# A nanobody against the anti-CBASS protein Acb1

A tryptophan near the end of the target chain offers a broad aromatic face to an approaching binder. It belongs to Acb1, a phage protein that counters bacterial CBASS immunity, and the binder here is a 125-residue nanobody. All structures and binding outcomes below come from computational prediction, and none has been measured in an assay.

Target sequence: MHKQQNNGTYAAVKFTAATLDMLQDMQRELQLFEPVPRDKLHSTICFSRVNIPYAAINESRFIGTTGELEIFEHNGKRALVLLLESDYLKERHKYSRILGATYDFDEYRPHITLAYDIGARAKPGYHTRGLPVEISHEYSEDLDLNWKP

Starting nanobody: QVQLVESGGGSVQAGGSLRLSCVASGDTFSLQIYGWFRQAPGKEREGVAALFDSEAVTYYADSVKGRFTVSLDNAKNTVYLQMNSLKPEDTALYYCAAQKRDRPRSISTSSFDYWGQGTQVTVSA

The two are predicted to dock like this:
Amino acid sequence: MHKQQNNGTYAAVKFTAATLDMLQDMQRELQLFEPVPRDKLHSTICFSRVNIPYAAINESRFIGTTGELEIFEHNGKRALVLLLESDYLKERHKYSRILGATYDFDEYRPHITLAYDIGARAKPGYHTRGLPVEISHEYSEDLDLNWKP
Amino acid sequence: QVQLVESGGGSVQAGGSLRLSCVASGDTFSLQIYGWFRQAPGKEREGVAALFDSEAVTYYADSVKGRFTVSLDNAKNTVYLQMNSLKPEDTALYYCAAQKRDRPRSISTSSFDYWGQGTQVTVSA
């Protein structure tokens, strides 16, 4: 008798150059010590513990606007995130859930992580709302959740 | 280049608790997954817990769910494994491991690039 394969699904978006420029300007204005690098900026749609047939949309589009800064605390880190006001991301997350994706948290809050840990620093008081957000594409990857080699 | 050094192992009676530590040094920003593995005498190495750093997601072997918790103290670059309600079958050499961001996310043993030398946990009845 053999163990069933455990694969999950990851899906996210990457941003256009113009949106990346805006995000990096924001990171500089916030004086982040070690900001998330340009090539790592993204927004997660789906991190599922079960594999789903997610069909990534490979086209550029505006998806909404920037929202407030927030601090997400978990695993000993205080991440600085930029919330996104995006019906597109919410609907794509819902699409993944309809396909059977799991989600570890109570609420899907579309966001971009600007810094993975700001330490003890207080949340910056910068006004960040209302800037347009454009993605270049969605992408998806398998997650290998099998302990075996 | 990353180095991992475990500590905190020891002997404890069944029902007890231990906290393992794993200090990471070097290019730790290059890492995407931290893992804990264990190997009992005469058995193959098995996965225990994994922490997906960017997504703050944890994954556990069925045998330890609800008893073990993996966490990260970023200020100390230290990964912890809190082990509660220990059983004799948890007796093993425990290894810390880490995976680089330059590959698909996988918790399989072969997908981890860096390994510590292990710390012994012994649980007596």
């Amino acid at each position: 008798m053999h163990k069933q394969q455990n694969n999950g699904t990851y899906a996210a978006v990457k941003f256009t150059a113009a949106t990346l420029d805006m995000l990096q300007d924001m990171q500089r204005e916030l004086q982040l010590f070690e900001p998330v690098p340009r090539d790592k900026l993204h927004s997660t749609i789906c991190f599922s513990r079960v594999n789903i047939p997610y069909a990534a949309i490979n086209e550029s589009r505006f998806i909404g606007t920037t929202g407030e800064l927030e601090i997400f605390e978990h695993n000993g880190k205080r991440a600085l995130v930029l919330l996104l006001e995006s019906d597109y991301l919410k609907e794509r997350h819902k699409y993944s859930r309809i396909l059977g994706a799991t989600y570890d948290f109570d609420e899907y809050r579309p966001h971009i992580t600007l810094a993975y840990d700001i330490g003890a620093r207080a949340k910056p008081g910068y006004h960040t709302r209302g800037l347009p957000v454009e993605i270049s594409h969605e992408y998806s990857e398998d997650l290998d959740l099998n302990w075996k080699p | 280049q990353v180095q991992l050094v475990e500590s905190g192992g020891g002997s404890v009676q069944a029902g007890g608790s231990l906290r393992l530590s794993c200090v990471a040094s070097g290019d730790t920003f290059s890492l995407q997954i931290y893992g804990w593995f264990r190997q009992a005498p005469g058995k193959e190495r098995e996965g225990v817990a994994a922490l997906f750093d960017s997504e703050a997601v944890t994954y556990y072997a069925d045998s330890v769910k609800g008893r073990f918790t993996v966490s990260l103290d970023n200020a100390k670059n230290t990964v912890y494994l809190q082990m509660n309600s220990l059983k004799p079958e948890d007796t093993a050499l425990y290894y810390c491991a880490a995976q680089k961001r330059d590959r698909p996310r996988s918790i399989s043993t072969s997908s981890f690039d860096y390994w510590g030398q292990g710390t012994q946990v012994t649980v007596s009845a």

Residues are numbered sequentially along each chain, without an antibody numbering scheme. In the starting model, target Trp147 lies against binder Phe37, Ala50, Tyr59 and Ile107. The binder's CDR3 loop makes backbone hydrogen bonds with target Asp144 and Asp144's near neighbour Asn146, while CDR2 covers target Phe47 and reaches Lys77. Each design mutates the best nanobody so far, called the incumbent, and is compared with it.

1. In the mutant Phe29→Tyr, predicted binding is preserved. Either ring at this CDR1 position rests against target Glu34, and the added hydroxyl finds no hydrogen-bond partner on the target. Binder Pro104 picks up a contact with target Glu141, without evident benefit. The starting nanobody remains the incumbent.

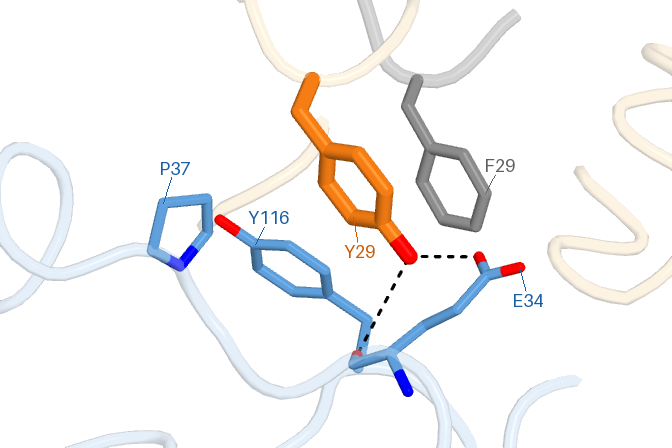
Phe29→Tyr beside target Glu34, Pro37 and Tyr116, with the old side chain gray, the new one orange and target residues blue. In every panel, a dashed line is a polar contact in that particular model; the text counts only contacts that most of the models share.

2. As a result of Ala50→Pro and Arg105→Asp, much predicted affinity is lost. Ala50 in CDR2 touched target Trp147, while Arg105 in CDR3 formed a salt bridge with target Glu141 and lay against Leu143. The mutant has no reliable bound arrangement and is discarded. Aspartate may repel the target glutamate, and proline may distort the backbone, but their effects cannot be separated.

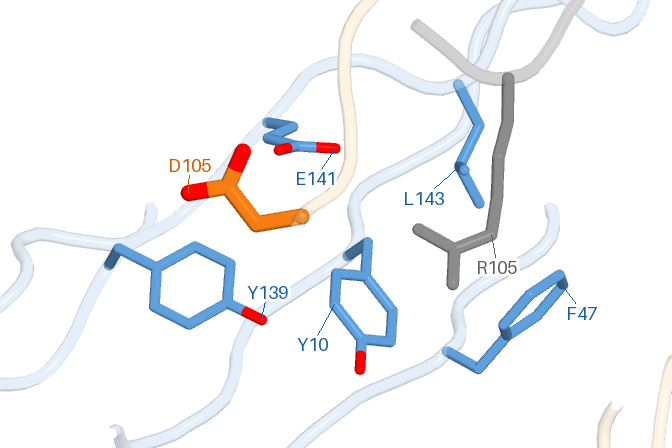
Arg105→Asp, laid onto the incumbent's pose, with target Tyr10, Phe47, Tyr139, Glu141 and Leu143.

3. The expected effect of Ala50→Thr, Asp53→Ala, Ser106→Thr and Ser108→Arg is weaker binding. Both threonines keep their predecessors' contacts, and Arg108 in CDR3 adds a salt bridge to target Asp144 and hydrogen bonds to the backbone of Lys148 and Pro149. In CDR2, however, Ala53 gives up the salt bridge to target Lys77. That loss may outweigh the gains, since holding a chain end still can cost entropy. The incumbent stands.

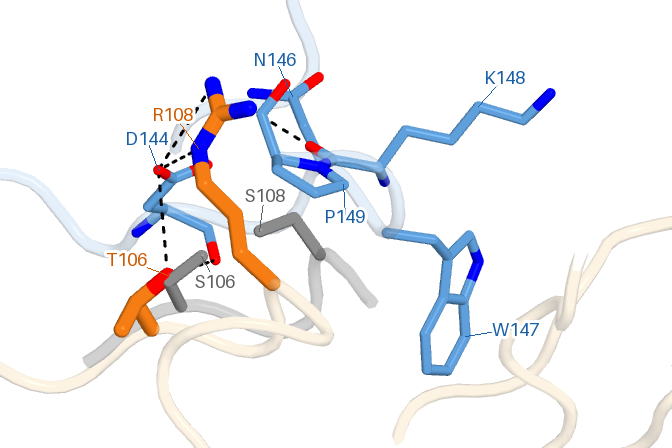
Ser108→Arg and Ser106→Thr with target Asp144, Asn146, Trp147, Lys148 and Pro149.

4. Asp53→Leu, Glu55→Arg, Val57→Lys and Arg105→Ser are predicted to render the binder far less potent than the incumbent. They remove the partners of target Lys77 and Glu141, and put positive charges at two CDR2 positions that lay against target Phe47. Burying those charges could be costly, although the model yields no dependable complex in which to check. None is kept.

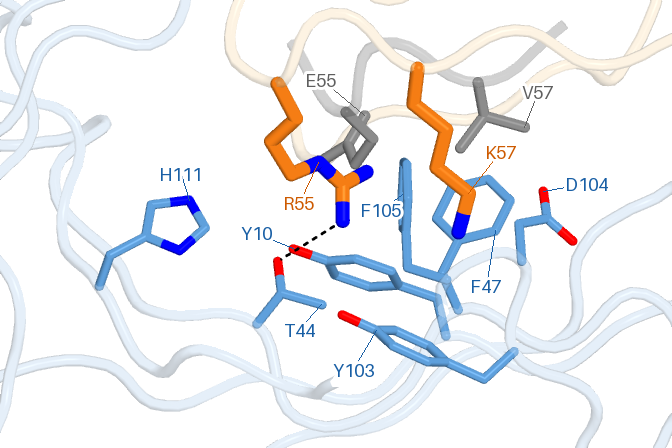
Glu55→Arg and Val57→Lys near target Tyr10, Phe47, Asp104 and Phe105.

5. If Asp53→Ile, Val57→Thr, Ser106→Asn and Ile107→Val go ahead, the incumbent is predicted to remain much the better binder. Ile53 lets go of target Lys77, Thr57 keeps target Phe47 but loses Asp104, and Asn106 lacks the serine's hydrogen bond to target Asp144. Val107 preserves the isoleucine's contacts, while binder Ala50 parts from target Trp147. The losses may well be cumulative.

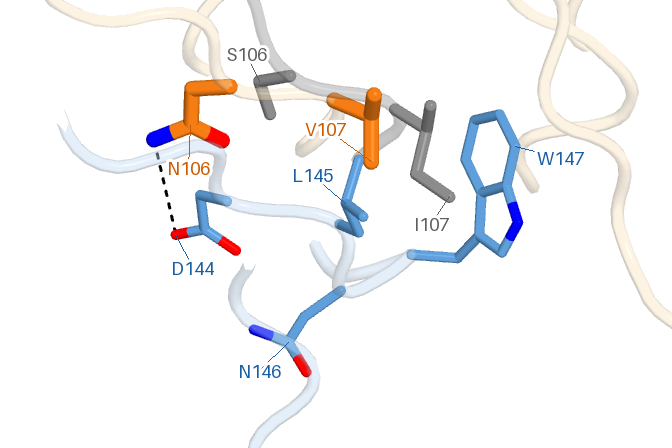
Ile107→Val and Ser106→Asn with target Asp144, Leu145, Asn146 and Trp147.

6. In the mutant carrying Ala50→Ile, Ser106→Lys, Ile107→Phe and Ser108→Glu, computed binding is greatly diminished. The original residues all met the target between Asp144 and Trp147, and every replacement is larger. Crowding is a plausible cause, but the mutant cannot be placed on the target with any certainty. The incumbent is unchanged.

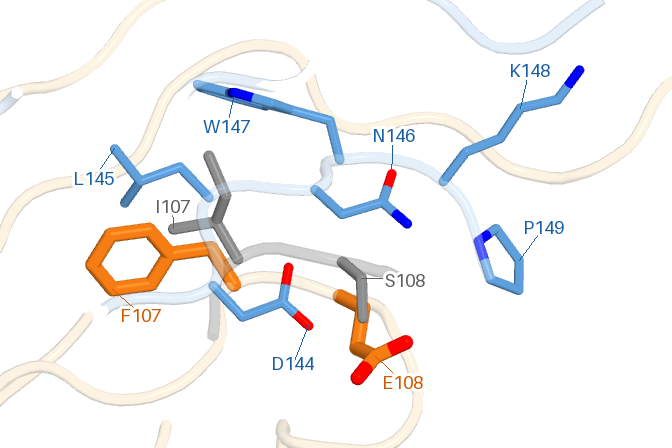
Ile107→Phe and Ser108→Glu along target residues Asp144 to Pro149.

7. As a result of Ser106→Ile alone, predicted affinity falls steeply. The serine sat against target Asp144 and hydrogen-bonded to it, whereas the mutant settles into no trustworthy pose. A small hydroxyl suits a carboxylate, and a branched hydrocarbon probably shields that charge from water while offering nothing in return. Serine stays.

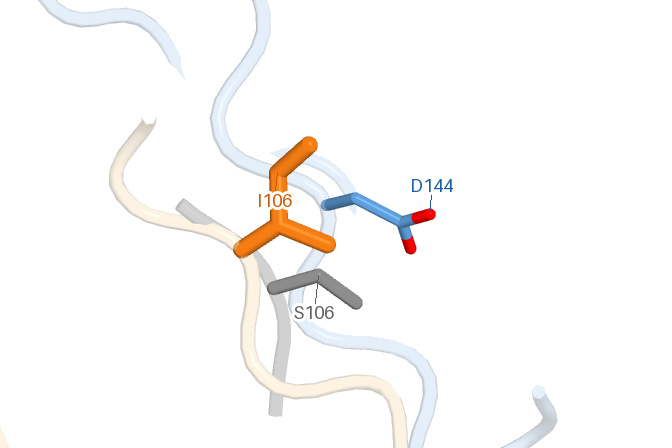
Ser106→Ile beside target Asp144.

8. The expected effect of Thr109→Trp is that binding gets neither stronger nor weaker. This CDR3 threonine only grazed the target's last residues. Tryptophan rests on target Pro149 and makes a backbone hydrogen bond with target Trp147. Elsewhere, binder Glu44 forms a salt bridge with target Lys148, and binder Ser110 meets the same proline. Extra contacts at the chain's tip appear to be worth little, and the mutation is not adopted.

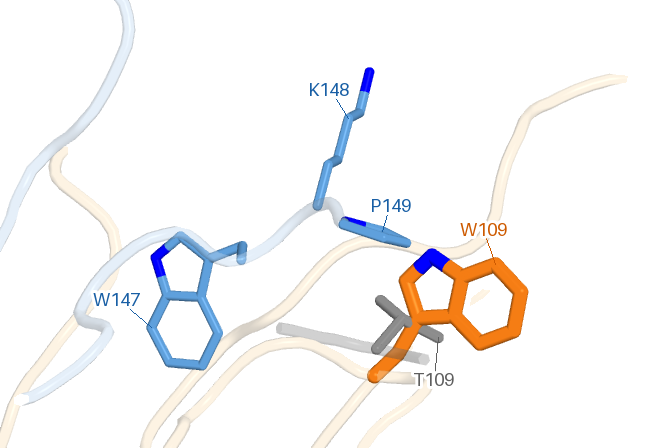
Thr109→Trp with target Trp147, Lys148 and Pro149.

9. Leu51→Tyr and Ser106→Asn may, by prediction, render the binder less potent than the incumbent. Leu51 in CDR2 fitted against target Asn75, which the tyrosine merely brushes. As in design 5, Asn106 touches target Asp144 without a hydrogen bond, and binder Ala50 loses target Trp147. The recurrence suggests that polarity alone is insufficient at position 106, though neither design isolates the asparagine. Both mutations are dropped.

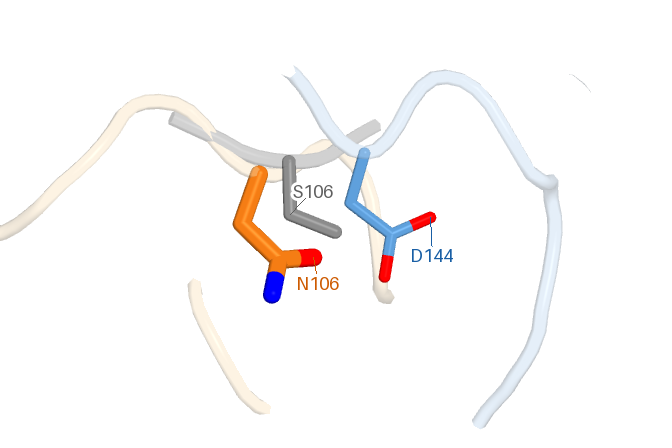
Ser106→Asn beside target Asp144.

10. If Tyr59→Trp and Arg105→Leu are made, the incumbent is expected to remain the better binder. In CDR2, Trp59 keeps target Leu145 but exchanges Trp147 for Phe47. Leu105 retains the backbone hydrogen bond to target Asp144 and the contact with Leu143, yet cannot pair with Glu141. Binder Phe52 and Ile107 also lose target Leu145 and Asn146, respectively, so the cost may be spread over both loops.

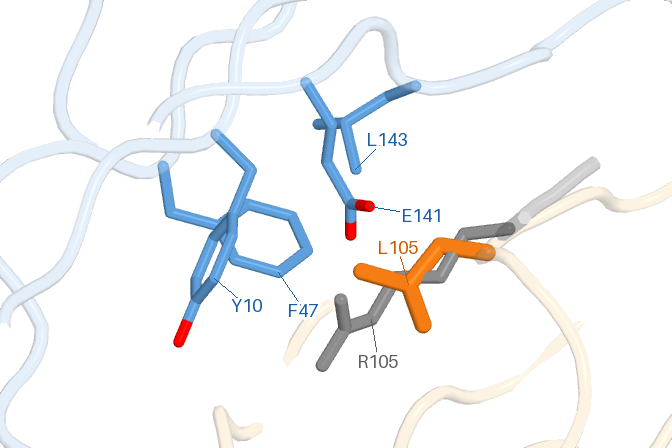
Arg105→Leu with target Tyr10, Phe47, Glu141 and Leu143.

11. In the double mutant Asp53→Trp and Val57→Ile, predicted binding is enhanced. Trp53 forgoes the salt bridge with target Lys77, but lies against that lysine and target Tyr116, and hydrogen-bonds to the lysine through its backbone. Ile57 keeps target Phe47 and Asp104 and extends to Phe105, while the backbone of binder Ala56 gains a hydrogen bond to target Asn75. Fuller coverage of aromatic surface probably helps, though neither mutation can be credited alone. This design becomes the incumbent.

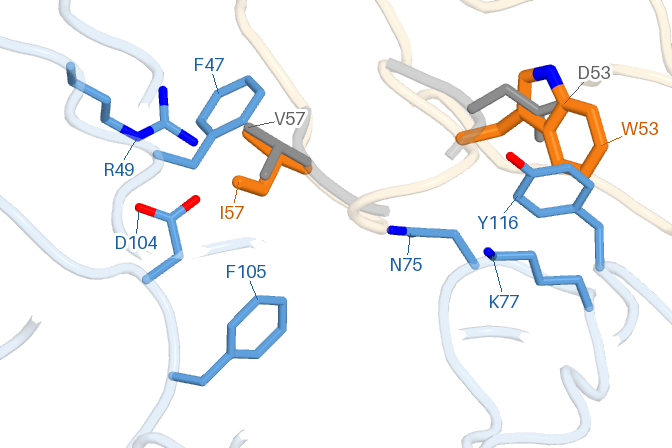
Val57→Ile and Asp53→Trp with target Phe47, Asn75, Lys77, Asp104, Phe105 and Tyr116.

12. As a result of Thr109→Ile, computed affinity is neither gained nor lost. Glancing contacts with target Trp147 and Pro149 give way to a backbone hydrogen bond with the tryptophan. The same bond appeared in design 8, also without advantage, so this position seems tolerant of larger side chains. Threonine is retained.

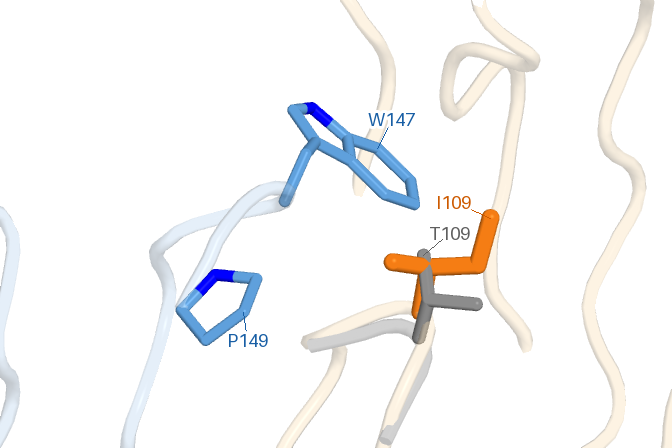
Thr109→Ile with target Trp147 and Pro149.

13. The expected effect of Phe52→Lys and Trp53→Gln is much weaker binding. Phe52 lay against target Phe47 and Leu145, and Trp53 against target Lys77 and Tyr116. With both rings replaced by flexible polar chains, no convincing complex emerges. CDR2 probably needs nonpolar bulk here, and lysine is a poor partner for phenylalanine and leucine. Both rings stay.

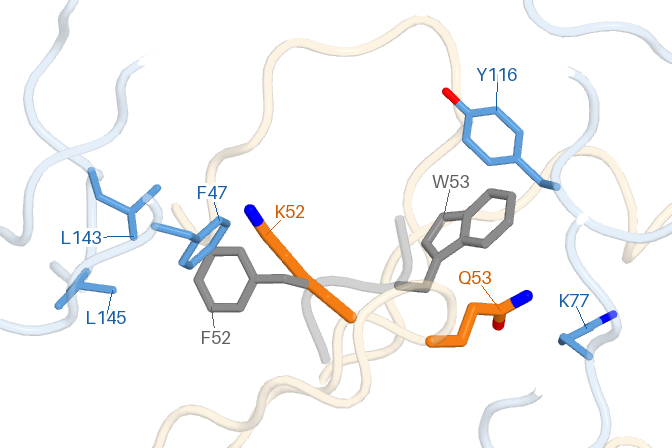
Trp53→Gln and Phe52→Lys with target Phe47, Lys77, Tyr116, Leu143 and Leu145.

14. Glu55→Thr and Arg105→Leu are predicted to leave the binder far less potent than the incumbent. Glu55 touched target Phe47, and Arg105 lay along target Tyr10 and Leu143. Shorter, branched side chains may fit these surfaces poorly, but the mutant's placement is too uncertain to tell. Leu105 still allowed a defined complex in design 10, so it may not explain the whole loss. Neither mutation is carried forward.

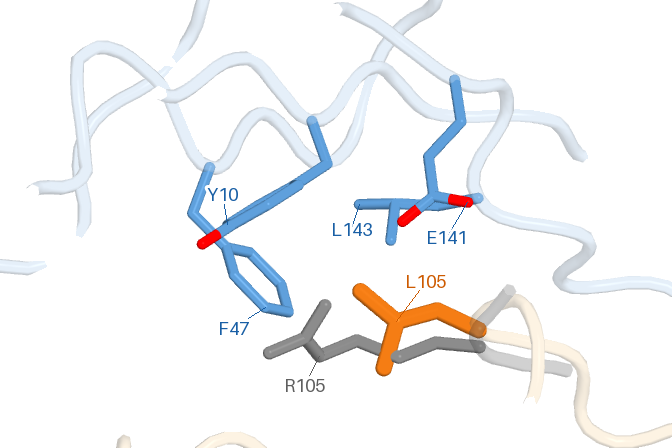
Arg105→Leu among target Tyr10, Phe47, Glu141 and Leu143.

15. If Ser54→Glu goes ahead, the incumbent is predicted to be outperformed. At this CDR2 position, serine and glutamate alike touch target Tyr116 and hydrogen-bond through the backbone to target Lys77, so the contacts do not explain the gain. A negative charge near the lysine may help, although no salt bridge appears. Glu54 joins Trp53 and Ile57 in the new incumbent.

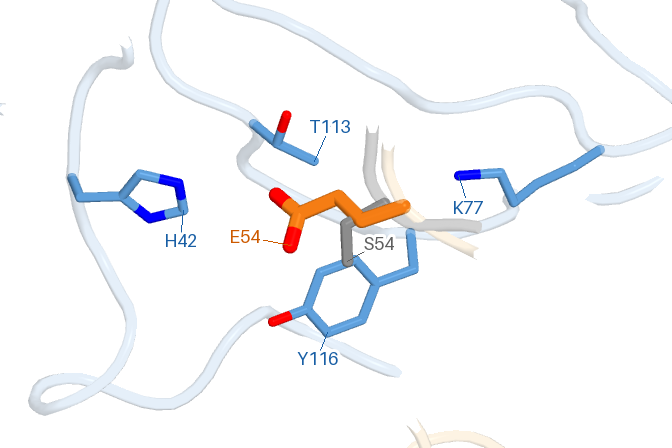
Ser54→Glu with target His42, Lys77, Thr113 and Tyr116.

16. In the mutant combining Phe29→Leu, Ala56→Gly, Arg101→Ser and Arg103→Lys, modelled binding is enhanced. Leu29 withdraws from target Glu34 and Asp117 and only skims Tyr116. Gly56 trades contact with target His74 for a backbone hydrogen bond to Asn75, and binder Leu72 gains contact with target Lys77. In CDR3, Ser101 leaves target Tyr116 and hydrogen-bonds to Lys40, as the arginine's backbone did, while position 103 has no lasting contact either way. Removing a positive charge beside that lysine may help, but the credit belongs to the group. All four mutations enter the incumbent.

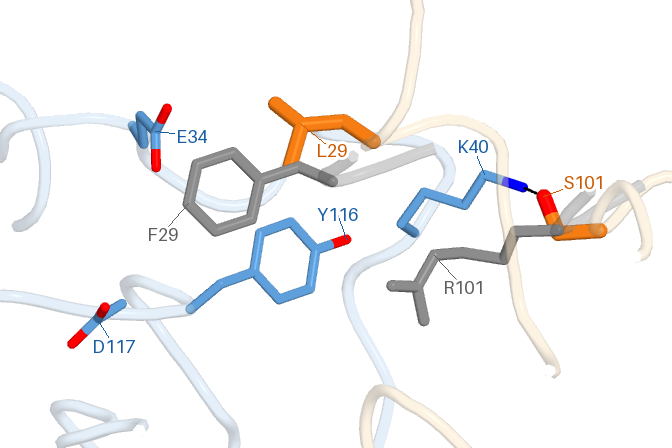
Phe29→Leu and Arg101→Ser with target Glu34, Lys40, Tyr116 and Asp117.

17. As a result of Arg105→Asn, a large share of predicted affinity is lost. Arginine stretched across target Tyr10, Phe47 and Leu143 and formed a salt bridge with Glu141. Asparagine keeps only the backbone hydrogen bond to target Asp144, and binder Ser101 also loses its bond to target Lys40. This single mutation shows that the side chain matters in the model, probably for both its length and its charge. Arginine stays.

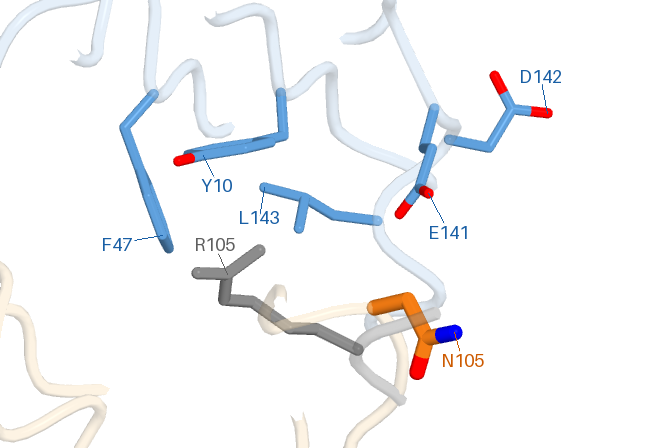
Arg105→Asn with target Tyr10, Phe47, Glu141, Asp142 and Leu143.

Design 16 is the best overall, with a confidently modelled interface and far better predicted binding than the starting nanobody. It carries Phe29→Leu, Asp53→Trp, Ser54→Glu, Ala56→Gly, Val57→Ile, Arg101→Ser and Arg103→Lys.

Final sequence: QVQLVESGGGSVQAGGSLRLSCVASGDTLSLQIYGWFRQAPGKEREGVAALFWEEGITYYADSVKGRFTVSLDNAKNTVYLQMNSLKPEDTALYYCAAQKSDKPRSISTSSFDYWGQGTQVTVSA

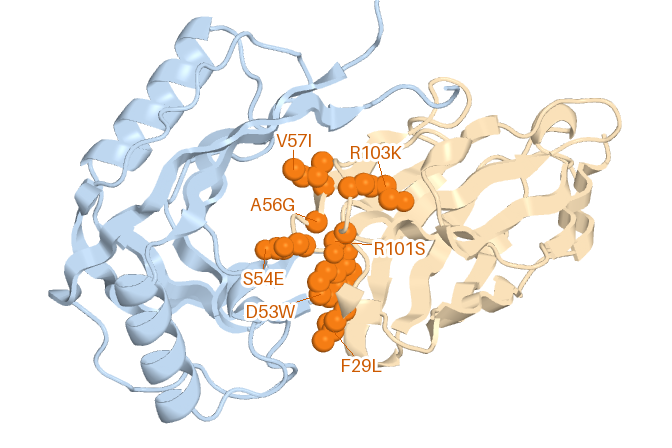
The final complex, with the target pale blue, the binder pale orange and side chains that differ from the start as orange spheres.

The predictions favor a binder whose CDR3 backbone pairs with the target from Asp144 to Trp147, while binder Phe37, Ala50, Tyr59 and Ile107 gather around the tryptophan. Position 105 is best served by arginine, whose long chain covers nonpolar surface and whose charge meets target Glu141. Position 106 favors a small hydroxyl for target Asp144.

In CDR2, the favored arrangement sets nonpolar Phe52 and Ile57 against target Phe47, with Trp53 against target Lys77 and Tyr116 and a glutamate following at 54. Small residues at binder positions 56 and 101 hydrogen-bond to target Asn75 and Lys40. Of these choices, only Glu54 was tested alone.

The predictions argue against shortening binder Arg105 or placing hydrophobic bulk at 106 and, less directly, against making the CDR2 rings polar or crowding positive charge onto target Phe47. Added contacts with the target's terminal Lys148 and Pro149 bring no evident gain in predicted binding.